Engineer: Which surface of the target does this nanobody cover?

Analyst: A helical face of RelE, the mRNA-degrading endonuclease of a RelBE toxin-antitoxin system from Actinomycetota, along with an acidic stretch of loop and strand near its N-terminus. All structures and outcomes here are computed, not measured.

Engineer: The target sequence is: MTEGEPYELVLTPPATRALRDKLPEPVAVAVIEFLTTALIGNPQRVGKALRDDLAGIWSARRGTYRVLYRINEAQREVVVLRIEHRRDVYRPF

The starting nanobody is: QLQLVESGGGLVQPGGSLRLSCAASGFELFVAYMAWVRQPHGKGLEYIATINPNGDYKWYSDSVKGRFTISRDNAKNTLYLQMNSLKPEDTAMYYCARLKGGSSGHKISYKGQGTQVTVSS

Folding the sequences together gives this model.
Amino acid sequence: MTEGEPYELVLTPPATRALRDKLPEPVAVAVIEFLTTALIGNPQRVGKALRDDLAGIWSARRGTYRVLYRINEAQREVVVLRIEHRRDVYRPF
Amino acid sequence: QLQLVESGGGLVQPGGSLRLSCAASGFELFVAYMAWVRQPHGKGLEYIATINPNGDYKWYSDSVKGRFTISRDNAKNTLYLQMNSLKPEDTAMYYCARLKGGSSGHKISYKGQGTQVTVSS
Repeated sequence: MTEGEPYELVLTPPATRALRDKLPEPVAVAVIEFLTTALIGNPQRVGKALRDDLAGIWSARRGTYRVLYRINEAQREVVVLRIEHRRDVYRPF
Repeated sequence: QLQLVESGGGLVQPGGSLRLSCAASGFELFVAYMAWVRQPHGKGLEYIATINPNGDYKWYSDSVKGRFTISRDNAKNTLYLQMNSLKPEDTAMYYCARLKGGSSGHKISYKGQGTQVTVSS
């Protein structure tokens, strides 16, 4: 559980499109800060491993957004699969 | 394959100006903390400027503050360094670098091949 060397960040095309084109700019800025600081610093601590048919995928929730990712320990990289954003604050994800 | 390719170096007289460019490929610049670092011949690396992903936070070393400006164009995947009021002590190999963010901060994850800047009469 101790901090290790930061991971390399890899974005899939869906994650890139979300950050570049789909998310409101303030949300995209917040997500980028999270990805490039906390997430690559300790991806096991900031999220949780999913189970069953989503085994191997991790989820980290921050306020109104959630990041889905894989951790590739062999290459020491975090691969961001998807970024989900809740626009309606009265609804859960 | 990750690449950072610097350009714009050259020979310039004291007091002159140069603009360095760094073309990035193999990753998206808009999610990266970036830096310019330099290495005078026979000396260690010196971090001279850093910039966060959206460009609203910049840091400069005291040796260049007020004379150099770091900037980025995320749409072109390109980093820039505007160097004004150049001095002989600015002579060095200049490198574009991608930094790791997070708790480690400022650690270089990838560095280009460099472009030489020589300030001489």

Numbering sequentially along each chain, without an antibody scheme, what touches what?

Analyst: Binder F30 rests on target T16, L19 and I32, binder V31 on target L9, L11 and I32, and binder P53 on that same I32. Binder Y33 hydrogen-bonds to target E33 and lies against T36. Binder E28 touches target T16 and forms a salt bridge with R20. Binder R98 and K107 pair with target E8 and E5 respectively, and binder K100 leans on target P6.

Engineer: What does L29F+Y33W do?

Analyst: It ranks better and becomes the current lead. The tryptophan trades tyrosine's hydrogen bond to target E33 for one to T36, and lies against T37. Binder F30 gains target L11 and binder N54 gains target V29, while binder E28 slips off target T16. Binder position 29 makes no lasting contact either way, so the larger ring at 33 is the likelier cause, though the changes came together.

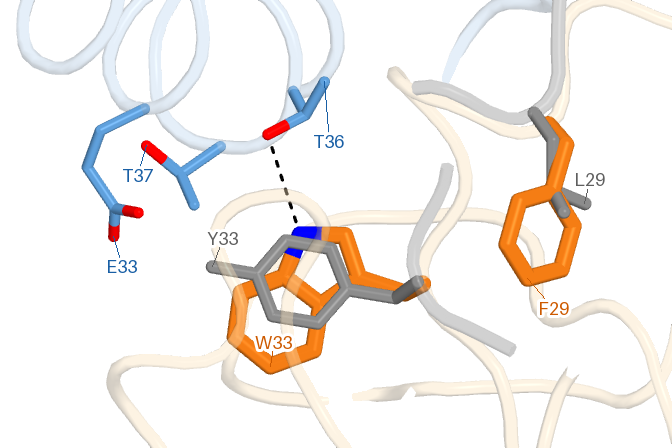
Y33W and L29F with target E33, T36 and T37, showing old side chains in gray, new ones in orange and target residues in blue. These views use one predicted model apiece and draw its polar contacts as dashes; only those that persist from model to model count as bonds in the text.

Engineer: And E28H+G101W?

Analyst: The calculation strongly disfavors it. Binder E28 only grazed target T16 and R20, and binder G101 only grazed target P6, T36 and I40. The mutant cannot be placed reliably. Tryptophan may not fit where glycine sat, but the histidine could also contribute.

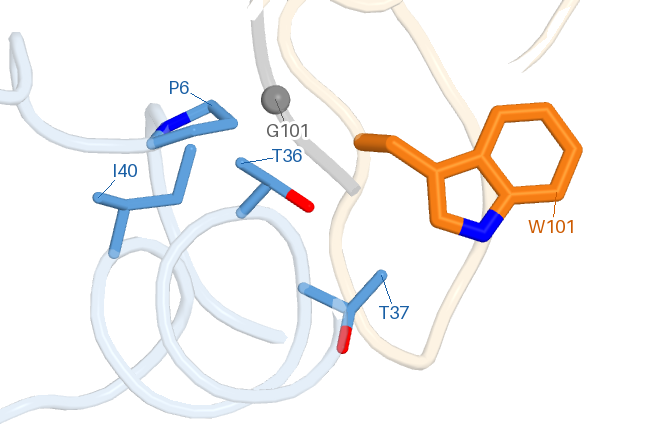
G101W with target P6, T36, T37 and I40.

Engineer: What about N52H?

Analyst: It is predicted to weaken binding greatly. Binder N52 hydrogen-bonds to target E33 in the current lead, and with histidine no dependable binding arrangement emerges. A compact amide probably suits that carboxylate better than a bulkier ring.

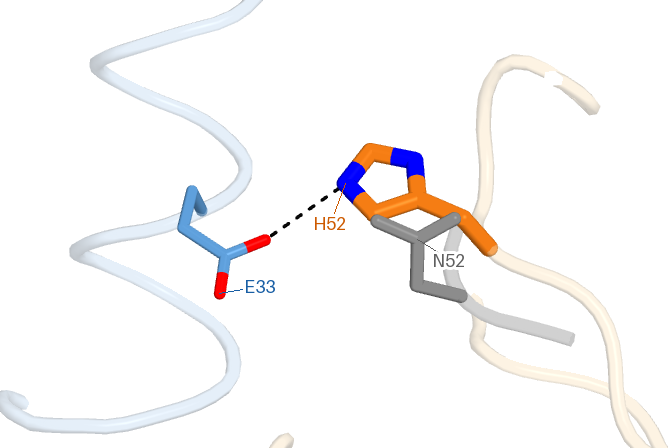
N52H with target E33.

Engineer: How does W33E fare?

Analyst: It ranks worse. The tryptophan's contacts with target T36 and T37 vanish, glutamate finds no stable replacement, and binder P53 loses target I32. Besides removing a broad ring, the change may bring a repulsive charge near the target's own E33.

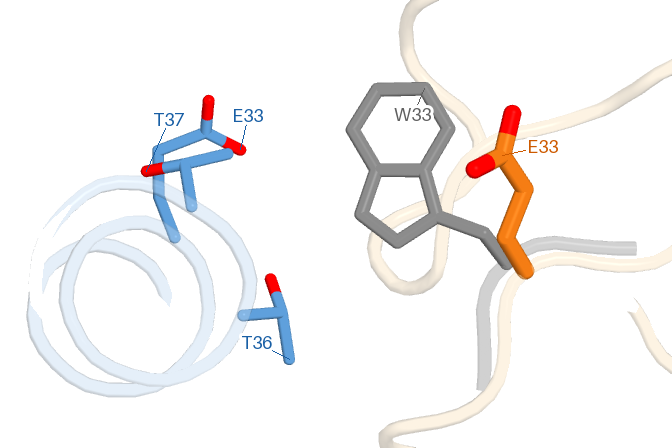
W33E with target E33, T36 and T37.

Engineer: What happens with N54L+K100H?

Analyst: Affinity is expected to fall sharply. Binder N54 touched target V29 and hydrogen-bonded to its backbone, while binder K100 formed a salt bridge with target E8. Leucine's side chain cannot hydrogen-bond and histidine is mostly neutral, so either loss could explain why this mutant has no convincing placement.

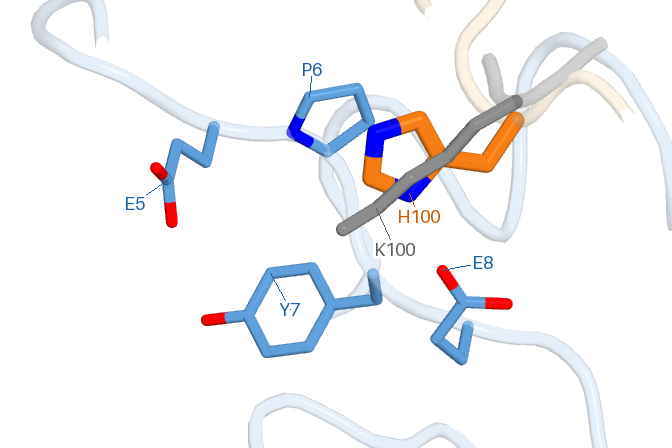
K100H with target E5, P6, Y7 and E8.

Engineer: And F30S+N52V?

Analyst: That mutant ranks far worse, and its position on the target is uncertain. Binder F30 spanned target L11, T16, L19, R20 and I32, a patch that small, polar serine could hardly cover. Valine also cannot keep the hydrogen bond to target E33.

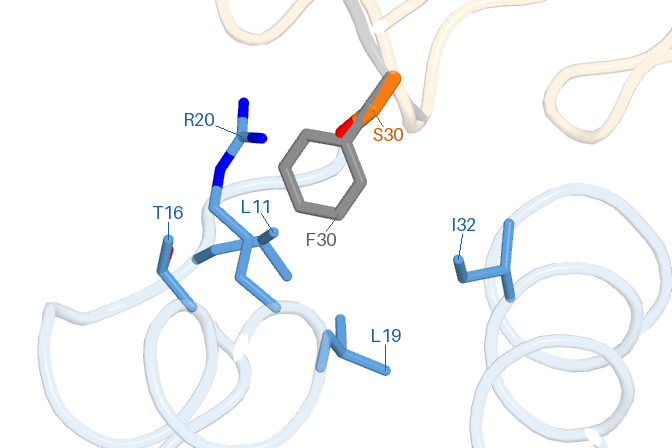
F30S laid onto the earlier design's pose, with target L11, T16, L19, R20 and I32.

Engineer: How about N54A+K100L?

Analyst: The calculation disfavors it. Alanine gives up both the packing and the backbone hydrogen bond at target V29. Leucine touches target P6 and E8 but cannot form lysine's salt bridge. Either lost polar contact might account for the result.

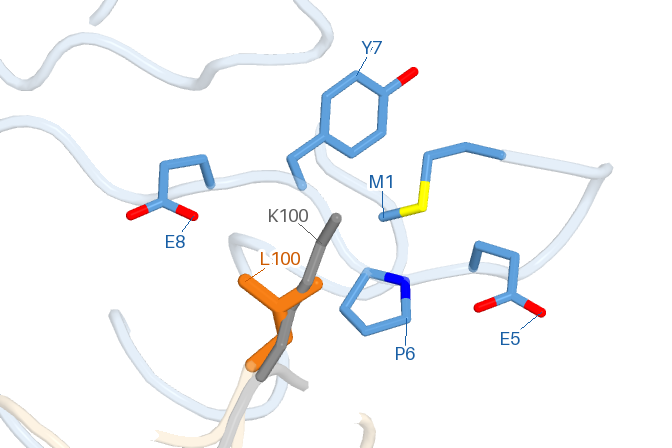
K100L with target M1, E5, P6, Y7 and E8.

Engineer: What comes of F30I+K100E?

Analyst: Binding is predicted to weaken greatly, with no trustworthy model of the complex. Isoleucine is hydrophobic but lacks the flat ring that covered the patch around target L19 and I32. Glutamate puts a like charge where lysine paired with target E8. Both are plausible costs.

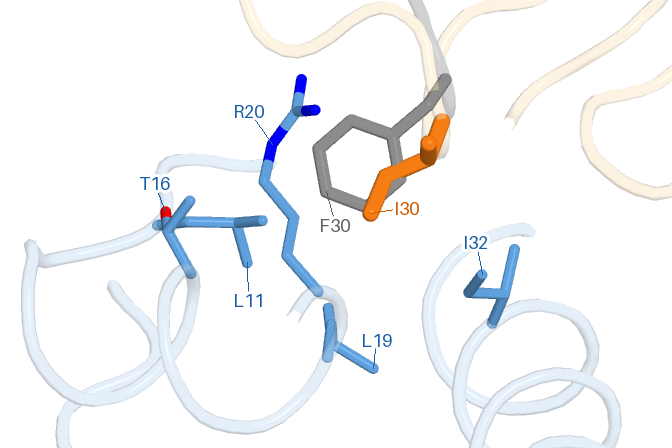
F30I with target L11, T16, L19, R20 and I32.

Engineer: And P53L?

Analyst: It is heavily disfavored by the calculation. Binder P53 sat against target I32 and T36, and the leucine mutant finds no clear seat. Proline's compact ring and restricted backbone may shape this loop to fit the helix.

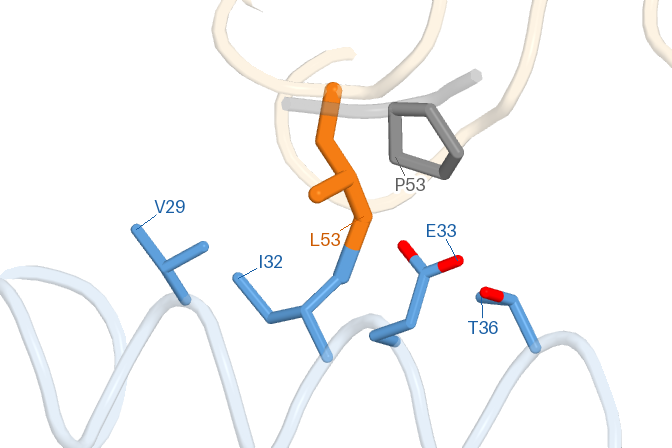
P53L with target V29, I32, E33 and T36.

Engineer: Where does W33K+N52H land?

Analyst: It ranks worse. The changes replace the side chains that hydrogen-bonded to target T36 and E33, and the new contacts are too uncertain to read. N52H was already disfavored alone, and lysine does not restore the lead's standing.

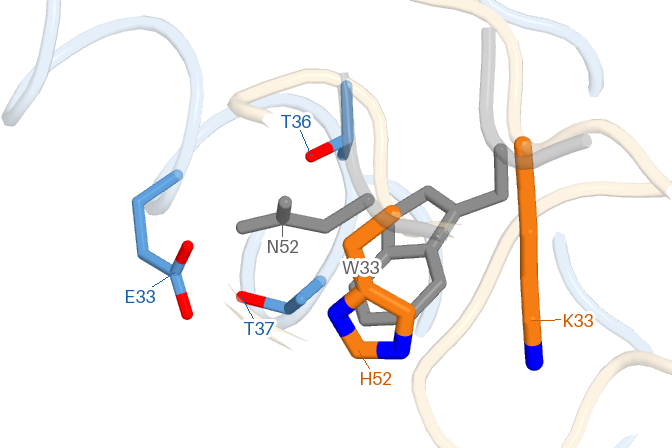
W33K and N52H with target E33, T36 and T37.

Engineer: What about W33T+N54F?

Analyst: It is expected to reduce affinity substantially, and no reliable arrangement appears. Threonine probably lacks tryptophan's reach toward target T36 and T37, while phenylalanine cannot reproduce asparagine's hydrogen bond to the backbone of target V29.

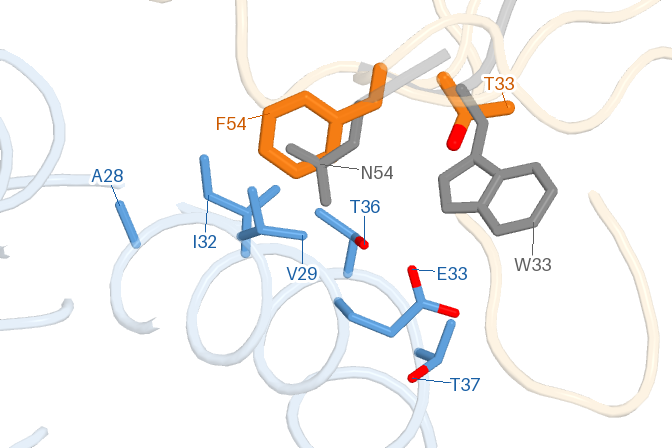
N54F and W33T with target A28, V29, I32, E33, T36 and T37.

Engineer: And F30T by itself?

Analyst: It ranks far worse and cannot be positioned with confidence. Here the loss of binder F30 is isolated. A short, polar side chain presumably cannot cover target L11, L19 and I32, or the carbon-rich parts of T16 and R20, as the ring did.

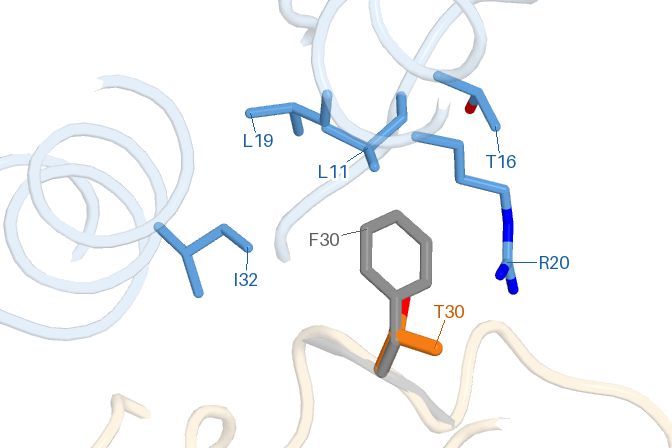
F30T laid onto the earlier design's pose, with target L11, T16, L19, R20 and I32.

Engineer: What does F30R+N52K give?

Analyst: Much weaker predicted binding, with no well-defined complex. Arginine brings positive charge to a largely hydrophobic patch that includes target R20. Lysine could in principle pair with target E33, but may be too long to replace asparagine's hydrogen bond.

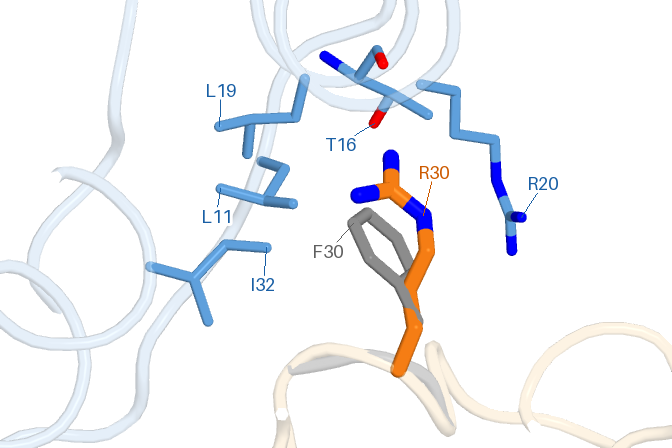
F30R laid onto the earlier design's pose, with target L11, T16, L19, R20 and I32.

Engineer: How does N54S+S104P fare?

Analyst: The calculation favors it, and both changes join the current lead. Serine still touches target V29, though without the backbone hydrogen bond. Binder position 104 has no lasting contact before or after, but binder G102 gains a backbone-to-backbone hydrogen bond with target T36. Meanwhile binder F30 loses target L11, and binder V31 loses target L9. Proline may hold its loop in a helpful shape, although neither change is isolated.

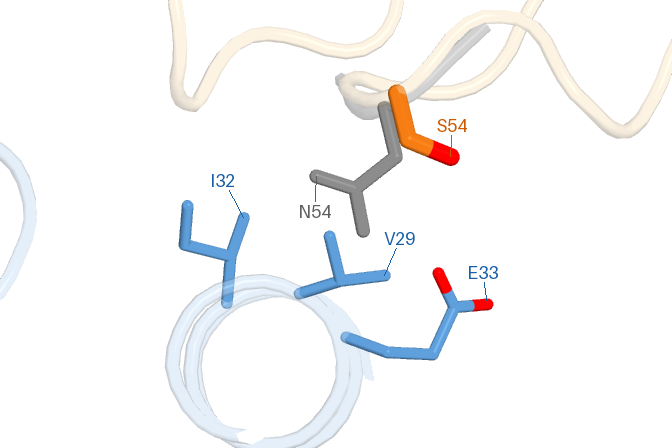
N54S with target V29, I32 and E33.

Engineer: And N52S+S54L?

Analyst: That pair ranks far worse. Binder N52 only brushes target E33 in this lead, and serine makes no regular contact. Leucine reaches target I32 as well as V29, but binder P53 loses I32 and binder G102 loses its bond to target T36. Binder W33's hydrogen bond shifts to the T36 backbone. New contacts with target L9 and L11 apparently do not compensate, and leucine may be crowding out the neighboring proline.

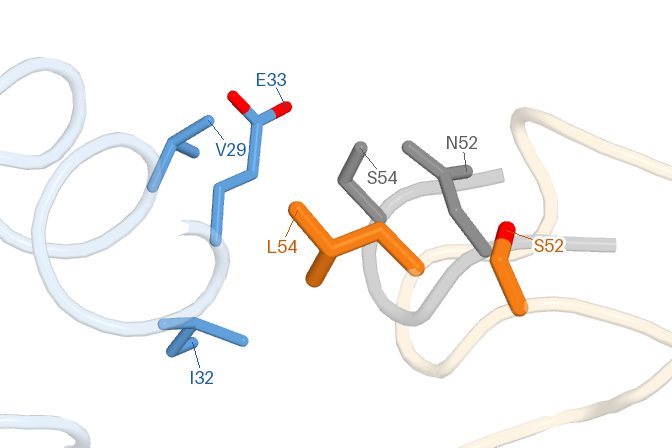
S54L and N52S with target V29, I32 and E33.

Engineer: What about K100L by itself?

Analyst: It is predicted to strengthen binding and is carried into the current lead. Leucine rests on target P6 as lysine did, and binder W33 gains packing against target T36. A nonpolar side chain plausibly suits that proline ring. Unlike in the lead behind N54A+K100L, lysine here had no salt bridge to lose, so that earlier setback may reflect the different background, the alanine or both.

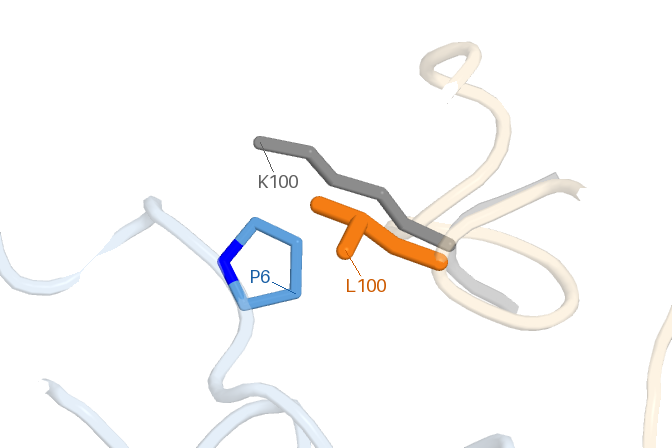
K100L with target P6.

Engineer: And S54V+H106N?

Analyst: A large drop in affinity is expected. Valine settles against target V29, which serine only skimmed, and binder position 106 has no stable contact either way. Binder F30, V31 and P53 gain target L11, L9 and T36 respectively, while binder W33 loses its packing on T36. These contacts do not explain so large a drop.

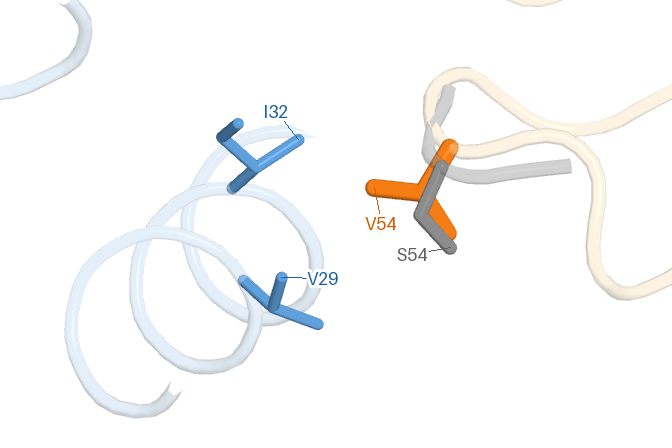
S54V with target V29 and I32.

Engineer: Which design is best overall?

Analyst: The one carrying L29F+Y33W+N54S+K100L+S104P. It ranks far better than the start, and its predicted interface is moderately confident. Its sequence is: QLQLVESGGGLVQPGGSLRLSCAASGFEFFVAWMAWVRQPHGKGLEYIATINPSGDYKWYSDSVKGRFTISRDNAKNTLYLQMNSLKPEDTAMYYCARLLGGSPGHKISYKGQGTQVTVSS

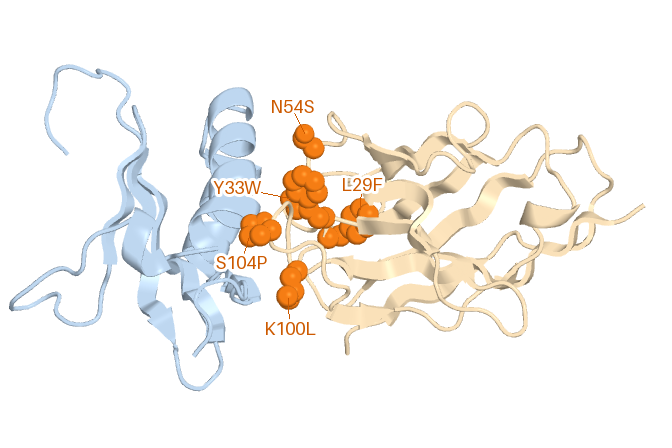
The whole final complex, with the target in pale blue, the binder in pale orange and side chains that differ from the start as orange spheres.

Engineer: So what does this target want from a binder?

Analyst: The predictions favor a hydrophobic center around target I32. Binder position 30 supplies an aromatic ring that also covers target L19 and R20, V31 reaches target L11, and a compact proline sits at 53. Alongside, they favor binder W33 against target T36 and T37, and a small amide at binder 52 for target E33. Single changes support positions 30, 33, 52 and 53 most directly.

At the edges, the favored design has binder L100 on target P6 and a backbone hydrogen bond from binder G102 to target T36. Salt bridges link binder E28, R98 and K107 to target R20, E8 and E5 respectively. Binder F29, S54 and P104 belong to it too, though their separate worth is unknown.

The predictions argue against removing the ring at binder 30, or putting an acid at 33, histidine at 52 or leucine at 53. Every mutant with a nonpolar residue at 54 also ranks worse, though each carries a second change. Some of those add packing, so extra contact alone does not ensure better predicted binding.